Mutations in a nanobody designed against a bacterial SRPBCC family protein

The target is a bacterial SRPBCC family protein, with the sequence: MDVSLEYYTKSHCISVKKKINGSREDVWELISKPSNLELFHPFCKSNKTIKWPGVGSIDELIYLNNFKLVREFFKWKKNEGYQLLIGRKGGRKSLVVWEIIKESKDIFLSITVYPHIFRDKPKIISFLPYLFIVKPNMKRYLENVINGLNWHLMHSKPVPKNLFGKHKWFSNLN

The starting nanobody, numbered sequentially rather than by an antibody scheme, is: DVQLQESGGGLVQAGGSLRLSCAASGSTFGIVAMGWWRQAPGKEREFVARIIFGGIIDLADSVKGRFTISIDSAENTLALQMNRLKPEDTAVYYCFALKGRKYWGQGTQVTVSS

This is the structural model for those sequences.
């Protein structure tokens, strides 16, 4: 088995899935809008498009602490979701899957991140910080992104910044 | 929540060709990689080929130049075109998919006679 693929195991990705108070179409319309992260992402300062929409879309996300990431969309399917690479310009990328899931009568949004630890060799020394620091903090971040989406669908307003609490990686300016 | 079904295996003479297919069903949208592994009798399962995010293709050295991996435009069917087959290619070929965790097909037998 290729060592790089071992990081795609369930223990090496971060995934959240939460029930959405809205239709599949409501979720899709929201997440496919240009600059949509400004509407529902509680840690987003700004979200500017470079190319939009569809496969080949590119946008920029600036967090409340001024970290800037670029999203590059390579899979895009109406009412189902999209896949993208996210990272700093010229830097390593993480793979992100956004998927709208219908289970019985309920609609869920799933966000899965495969971190850019795809480097040529696994870093054994980084395993413990990953397991105890990176993974829990990223999971909390993703949960609050979906909580913001639910909030926006219910209130029809941009989500207040830090509504679900500050996040040490994205909210602080130090 | 992902099911994989291989097809296209069989008996072929050395130097011949076969095309394997793998149909993915269930919740397939979030699949981020697909590929093939094989297991010869008495040997451990070994990597053959894969397609990963962004269209990156990776092939084992033993099959480079002979095998081609592809996925159709619907992204539901993976194919492995196997050319210039050798008796050493005889194995059970397993389809593989990654969506958060690993999923495997049941395998399809490829037998290359000399």
């Amino acid at each position: 088995m290729d060592v790089s693929l071992e990081y795609y195991t369930k223990s090496h990705c971060i995934s959240v899935k939460k029930k959405i108070n809205g239709s599949r179409e409501d979720v899709w319309e929201l997440i496919s809008k240009p600059s949509n992260l400004e509407l529902f992402h509680p840690f987003c300062k700004s979200n500017k498009t470079i190319k939009w929409p569809g496969v080949g879309s590119i946008d920029e996300l600036i967090y409340l602490n001024n970290f800037k990431l670029v999203r590059e969309f390579f899979k895009w399917k109406k009412n189902e979701g999209y896949q993208l690479l996210i990272g700093r310009k010229g830097g390593r990328k993480s793979l992100v899957v956004w998927e709208i899931i219908k289970e019985s009568k309920d609609i869920f949004l799933s966000i899965t991140v495969y971190p850019h630890i795809f480097r040529d060799k696994p870093k054994i020394i980084s395993f413990l910080p990953y397991l105890f620091i990176v993974k829990p903090n990223m999971k909390r971040y993703l949960e609050n992104v979906i909580n913001g989406l639910n909030w926006h669908l219910m209130h029809s307003k941009p989500v207040p910044k830090n509504l679900f609490g500050k996040h040490k990686w994205f909210s602080n300016l130090n | 929540d992902v099911q994989l079904q291989e097809s296209g295996g069989g008996l072929v003479q050395a130097g011949g060709s076969l095309r394997l297919s793998c149909a993915a069903s269930g919740s397939t949208f979030g699949i981020v990689a697909m590929g093939w592994w094989r297991q010869a009798p008495g040997k451990e399962r070994e990597f053959v080929a894969r397609i990963i995010f962004g269209g990156i293709i990776d092939l084992a050295d033993s099959v480079k130049g002979r095998f081609t991996i592809s996925i159709d435009s619907a992204e539901n069917t993976l194919a492995l075109q196997m050319n210039r087959l050798k008796p050493e290619d005889t194995a059970v070929y397993y389809c593989f998919a990654l969506k958060g965790r690993k999923y495997w097909g049941q395998g399809t037998q490829v037998t290359v006679s000399s």

All structures and binding effects described here are computed, not measured.

Design 1 introduces Val32Asn, Gly54Lys and Gly100Met into the starting nanobody, and predicted affinity falls. In CDR1, Val32 rests against the target's Leu95 and Tyr114, which the polar asparagine only grazes. In CDR3, methionine reaches target Ser11, Cys13 and Thr112 but gives up the glycine's backbone hydrogen bonds to Lys10 and Tyr114. Lys54, in CDR2, gains contact with target Phe74 and Leu85, while nanobody Phe29 loses its backbone hydrogen bonds. The losses probably outweigh the gains, and the starting sequence remains the current lead.

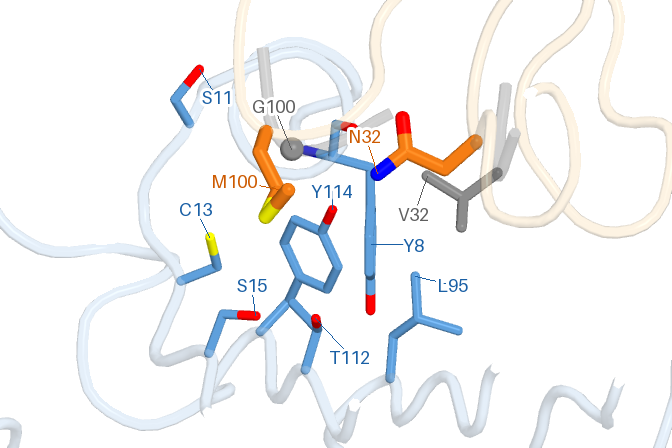
Gly100Met and Val32Asn near target Ser11, Cys13, Leu95 and Tyr114, with old side chains in gray, new ones in orange and target residues in blue. Only one of the repeated predictions is pictured each time, with dashes for its possible hydrogen bonds; the text follows the consensus of the predictions, so the two can differ.

Design 2 combines Thr28Ser, Phe29Tyr and Asp58Glu. Predicted affinity falls sharply, and the nanobody cannot be placed reliably on the target. Thr28 and Asp58 contribute little contact in the current lead, whereas Phe29 nestles among target Lys75, Lys77, Glu80, Gly81, Tyr82 and Glu99. Phe29Tyr is therefore the likeliest cause, though this design does not isolate it.

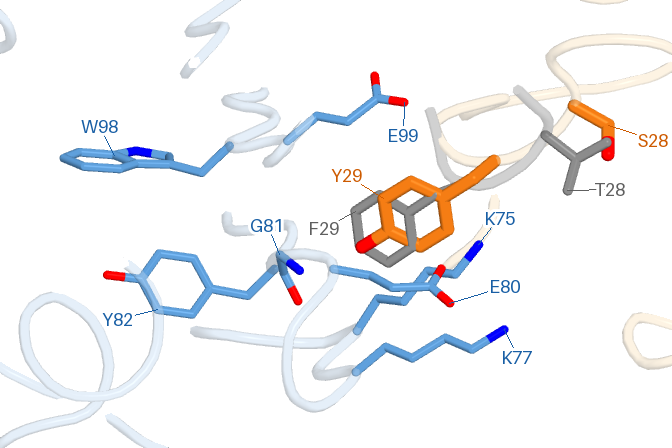
Phe29Tyr and Thr28Ser beside target Lys75, Lys77, Tyr82 and Glu99.

With Gly54Phe, Gly55Asp and Ile56Thr in CDR2, design 3 leaves predicted affinity about level and is not kept. The new ring meets target Tyr8, Phe74, Leu85 and Leu95, where glycine only brushed Phe74. Positions 55 and 56 make no lasting contact before or after. Nanobody Val32 loses its contact with target Tyr114, which may offset the added hydrophobic packing.

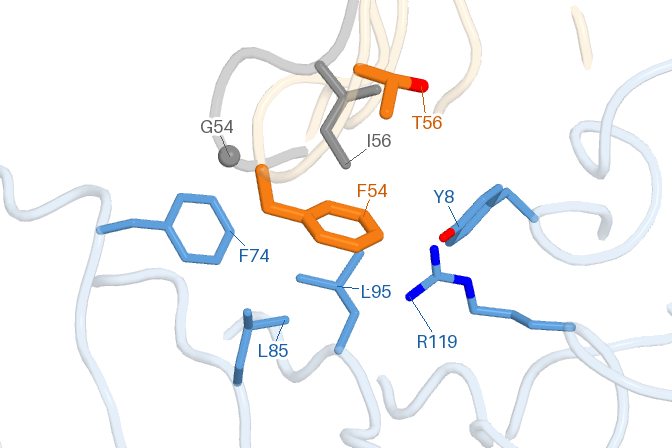
Gly54Phe and Ile56Thr with target Tyr8, Phe74, Leu85 and Leu95.

Design 4 carries only Ile52Met, in CDR2. Predicted affinity rises, and this design becomes the current lead. Both side chains lie against Leu5 on a target helix, so the contacts do not explain the gain. The unbranched, more flexible methionine may simply fit this nonpolar surface more comfortably.

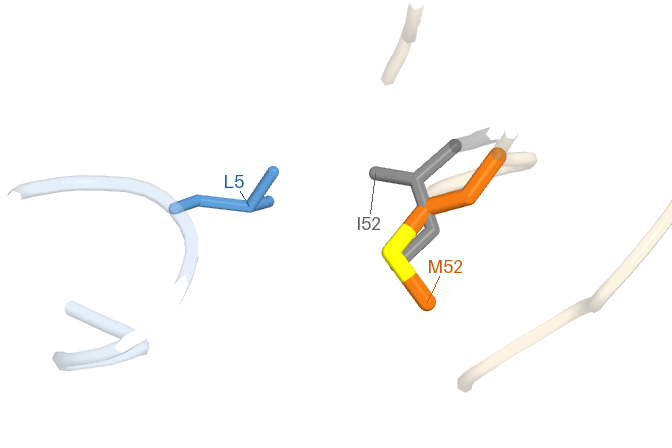
Ile52Met next to target Leu5.

Adding Gly30Trp, Arg50Lys and Gly100Val in design 5 makes predicted affinity fall steeply, with no dependable binding mode. In the current lead, Gly30 lies close to target Gln83, Val97 and Glu99, Gly100 hydrogen-bonds through its backbone to target Tyr114, and Arg50 only skims target Asp2 and Leu5. Replacing glycines so near the target could crowd the interface, but the individual effects cannot be separated.

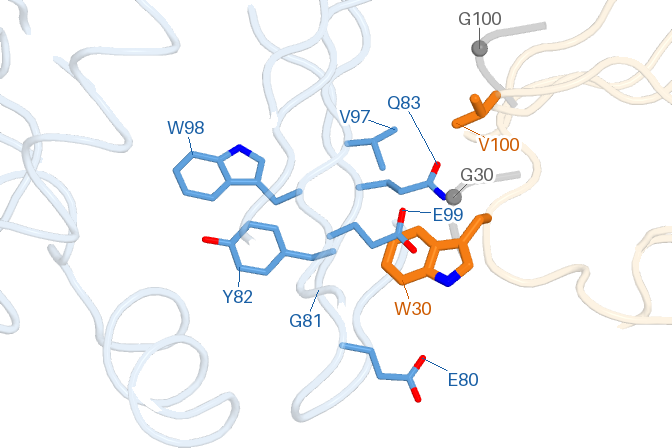
Gly30Trp and Gly100Val, shown with target Gln83, Val97 and Glu99.

Design 6 brings together Phe53Ser, Gly54Ile and Leu98Ile, and predicted affinity rises markedly. Phe53 had covered Phe74, Leu85 and Leu95 on the target's strands. The small serine instead hydrogen-bonds to target Gln83, while Ile54 takes over the packing against Phe74 and Leu85. In CDR3, position 98 moves its contact from target Tyr8 to Leu5. Gaining a polar bond while keeping the hydrophobic patch covered plausibly helps, although no mutation can be credited alone. All three pass into the current lead.

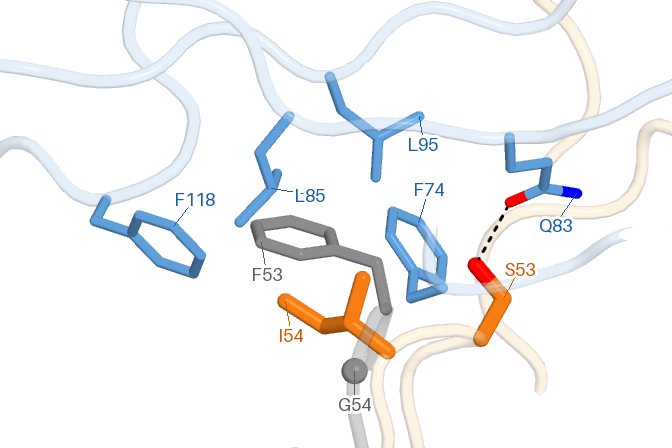
Phe53Ser and Gly54Ile with target Phe74, Gln83, Leu85 and Leu95.

Ser27Pro, in CDR1, leaves the predicted affinity of design 7 essentially unchanged. Proline has no hydroxyl to keep the serine's hydrogen bond to target Glu99. Meanwhile, nanobody Phe29 gains packing with target Gln83, and Met52 and Ile98 with target Tyr8. Either these contacts compensate or the bond is worth little. Serine is retained.

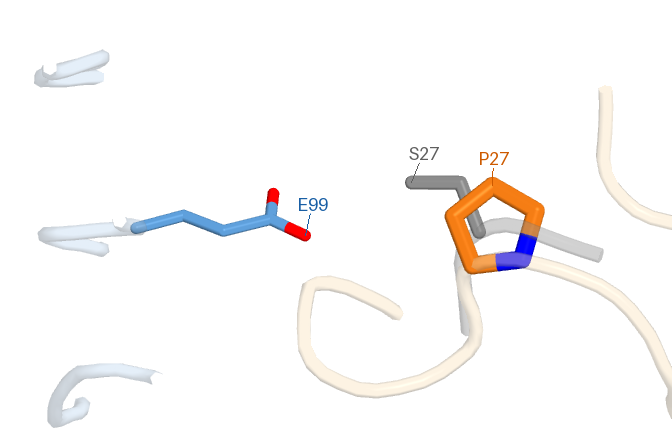
Ser27Pro beside target Glu99.

Design 8 makes the CDR2 mutation Arg50Lys, and predicted affinity holds steady. In the current lead, arginine forms a salt bridge with target Asp2 and leans on Leu5. Lysine keeps only the Leu5 contact, suggesting that the salt bridge is dispensable and that this mutation was not the main problem in design 5. The current lead keeps arginine.

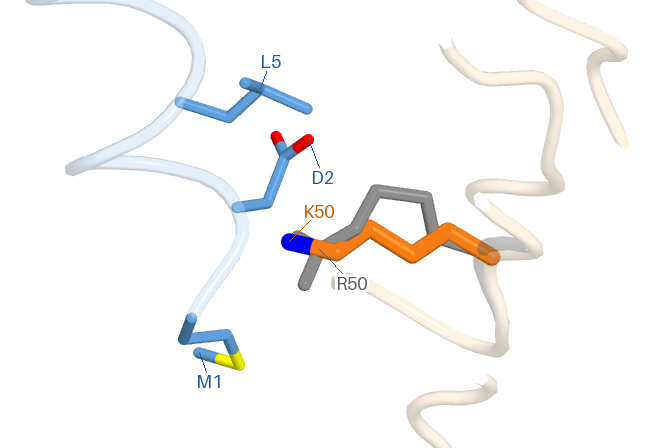
Arg50Lys near target Met1, Asp2 and Leu5.

In design 9, Asp58Tyr produces no appreciable change in predicted affinity and is not adopted. Neither residue at this CDR2 position engages the target consistently, which probably explains why an acid can be exchanged for an aromatic ring with so little effect.

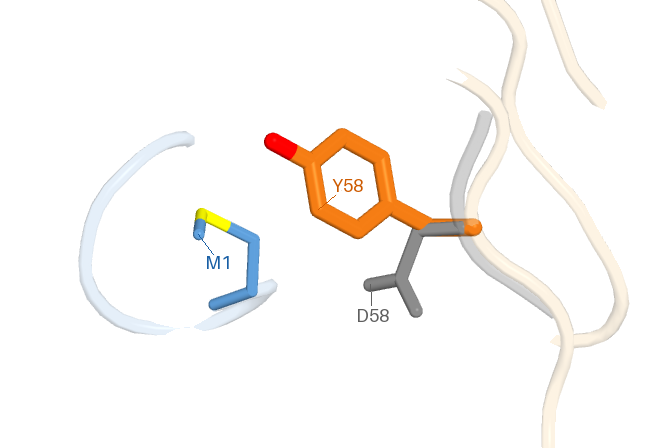
Asp58Tyr, shown with target Met1.

Design 10 carries Gly30Thr alone, and predicted affinity falls a long way. Threonine presses against target Val97 and Glu99, which glycine only brushed, and the nanobody settles in a different position. Its Ile98 picks up target Tyr114, but Phe29 loses the backbone hydrogen bond to target Lys75 and its packing with Glu80 and Glu99. CDR1 seems to need glycine's small size or backbone freedom to seat Phe29, consistent with design 5.

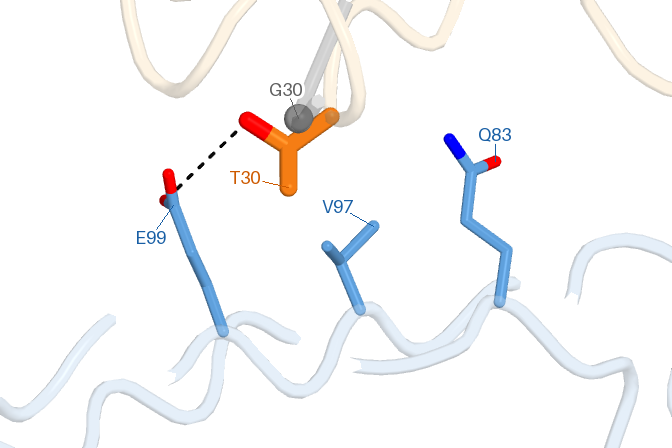
Gly30Thr against target Gln83, Val97 and Glu99.

With Val32Trp, design 11 shows a large fall in predicted affinity. Tryptophan keeps the valine's contacts with target Leu95 and Tyr114 and extends to Leu5 and Tyr8. Nanobody Ser53 gains contact with target Phe74, while Met52 parts from target Ile117. The bulky indole may disturb the fit of neighbouring CDR2 despite touching more of the target. Together with design 1, this suggests a site suited to a small hydrophobic residue.

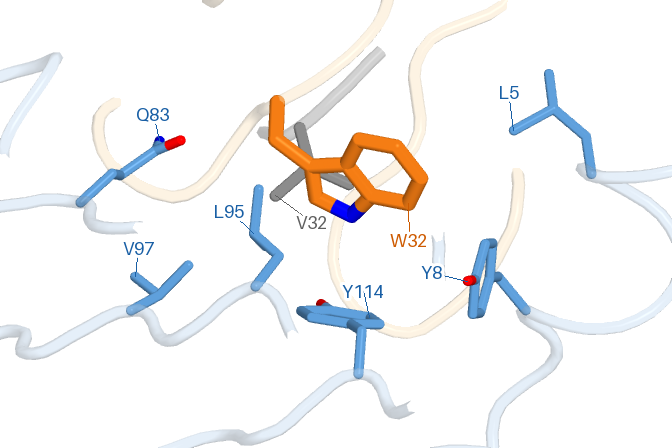
Val32Trp among target Leu5, Tyr8, Leu95 and Tyr114.

Design 12 makes Phe29Tyr on its own. Predicted affinity falls heavily. Tyrosine hydrogen-bonds to the backbone of target Gly81 and Tyr82, but the phenylalanine's backbone bonds to Lys75 and Gln83 disappear, along with part of its packing. The nanobody is displaced, breaking the bond from its Ile31 to target Gln83 and the salt bridge from its Arg50 to target Asp2. The pocket apparently cannot accept the extra hydroxyl without rearranging the interface, which could also account for design 2.

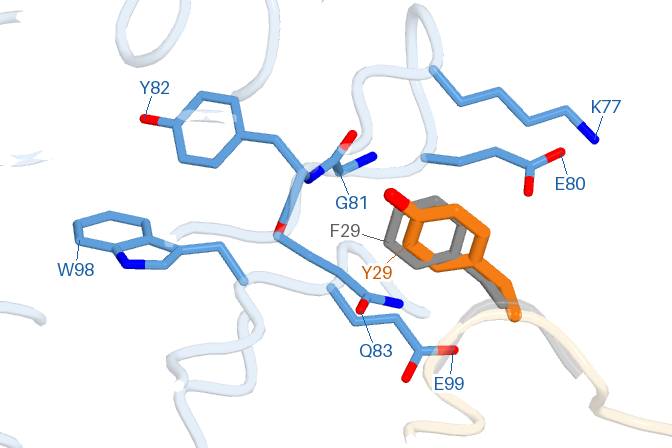
Phe29Tyr with target Lys77, Gly81, Tyr82 and Glu99.

Predicted affinity stays about the same when design 13 introduces Phe96Trp at the base of CDR3. Phenylalanine makes only glancing contact with target Leu5, whereas tryptophan lies against Glu6. Meeting a charged residue may offer the larger ring little hydrophobic benefit, and the mutation is not carried forward.

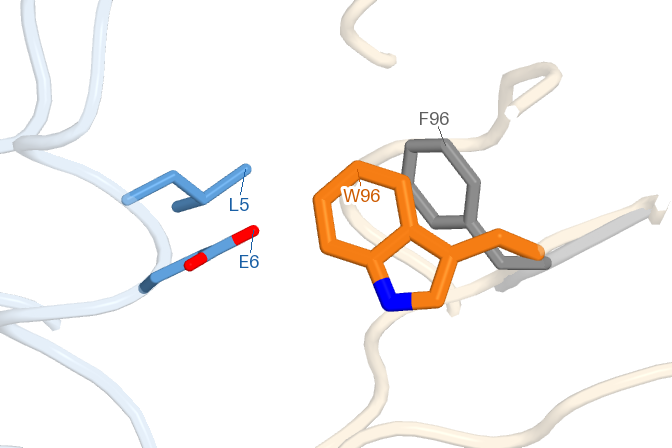
Phe96Trp near target Leu5 and Glu6.

Design 14 combines Phe29Leu, Ile31Thr and Arg50Tyr. Predicted affinity falls substantially, and no trustworthy complex emerges. In the current lead, Phe29 fills its pocket, Ile31 hydrogen-bonds through its backbone to target Gln83, and Arg50 pairs with target Asp2. Leucine may fill the pocket less well than a flat ring, but the other mutations could contribute too.

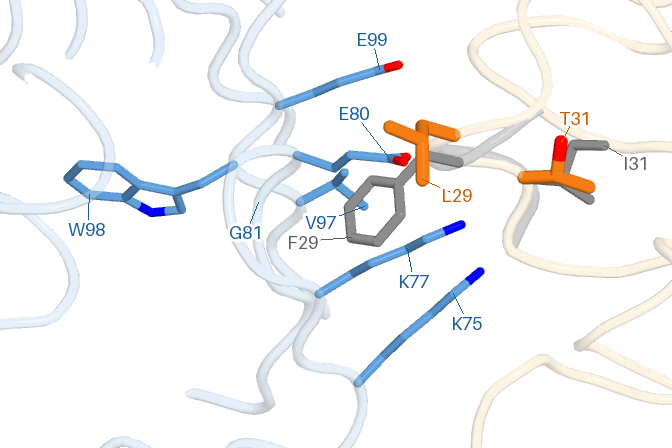
Phe29Leu and Ile31Thr, overlaid on the current lead's pose, near target Lys75, Lys77 and Glu99.

For design 15, with Phe29Leu, Arg50Asp and Ile54Arg, the fall in predicted affinity is also severe, and the nanobody's placement is uncertain. Besides removing the ring at position 29, the mutations put an acid where arginine paired with target Asp2, and a charge where isoleucine covered target Phe74 and Leu85. Any of these could be responsible.

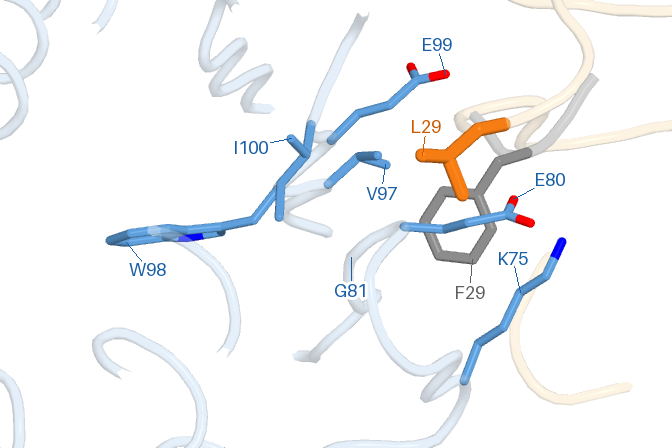
Phe29Leu, overlaid on the current lead's pose, with target Lys75, Glu80, Gly81 and Glu99.

Design 16 introduces Ile31Gln, Ser53Leu and Ile54Tyr, and predicted affinity falls considerably. Gln31 preserves the backbone hydrogen bond to target Gln83, but Leu53 loses the serine's bond to that residue and finds no stable partner. Tyr54 still covers target Phe74 and Leu85 and adds Phe118, while nanobody Trp37 and Arg50 newly reach target Leu5 and Ser4, respectively. The lost serine bond is one plausible cause, though it is not isolated.

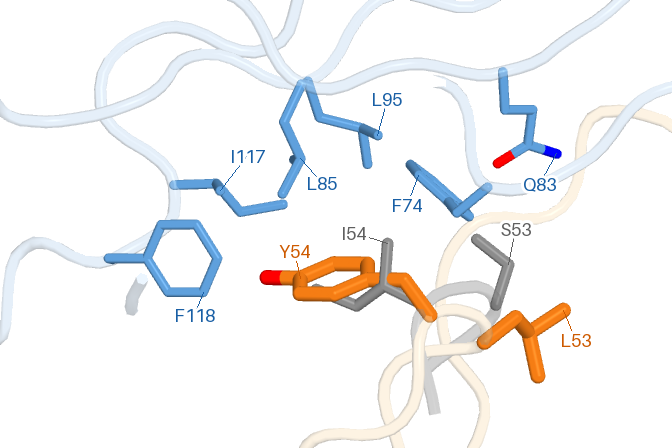
Ile54Tyr and Ser53Leu with target Phe74, Gln83, Leu85 and Phe118.

Ile54Asp, Asp58Asn and Ile98Leu make up design 17, whose predicted affinity falls far below that of the current lead. Asp54 keeps target Phe74 but trades Leu85 for Met1 and Leu5, Leu98 moves from target Leu5 to Thr9, and position 58 stays disengaged. The nanobody reorients, and its Arg50 gains a salt bridge with target Glu6. Its Phe29 gains contacts with target Gln83 and Glu99 but loses the bond to Lys75, and Val32 leaves target Leu95 and Tyr114. A charge on the hydrophobic patch may drive this rearrangement.

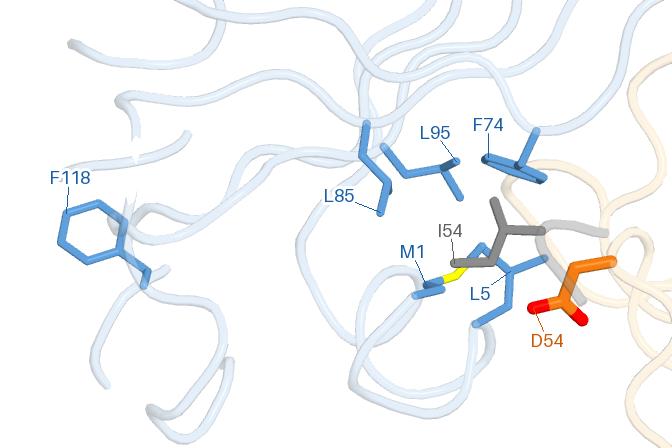
Ile54Asp among target Met1, Leu5, Phe74 and Leu85.

The best design overall is design 6, which carries Ile52Met, Phe53Ser, Gly54Ile and Leu98Ile. Its interface is modelled with confidence, and its predicted affinity is far above that of the starting nanobody. Its sequence is: DVQLQESGGGLVQAGGSLRLSCAASGSTFGIVAMGWWRQAPGKEREFVARIMSIGIIDLADSVKGRFTISIDSAENTLALQMNRLKPEDTAVYYCFAIKGRKYWGQGTQVTVSS

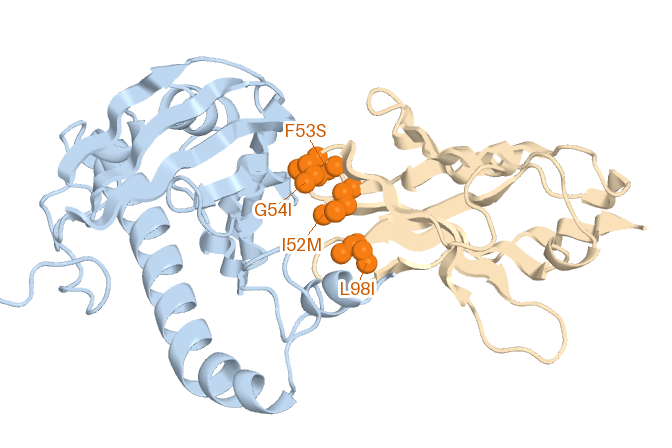
The whole final complex, with the target in pale blue, the nanobody in pale orange and side chains that differ from the start as orange spheres.

Against this target, the predictions favor a CDR1 with phenylalanine at position 29, seated between target Lys75, Tyr82 and Glu99, glycine at 30, and a small hydrophobic residue at 32 against target Leu95 and Tyr114. In CDR2 they favor methionine at 52 and, as part of a combination with Ile98 against target Leu5, a small polar residue at 53 for target Gln83 beside an aliphatic one at 54 for Phe74 and Leu85. Nanobody Gly100, bonded through its backbone to target Lys10 and Tyr114, appears worth keeping, although it is never mutated alone. Positions 27, 58 and 96 tolerate the single mutations tried, as does Arg50 with lysine.

The predictions disfavor a hydroxyl on the ring at 29, a side chain at 30, bulk at 32 and, less certainly, a charge at 54. Additional contacts do not reliably raise predicted affinity, particularly when they unseat Phe29.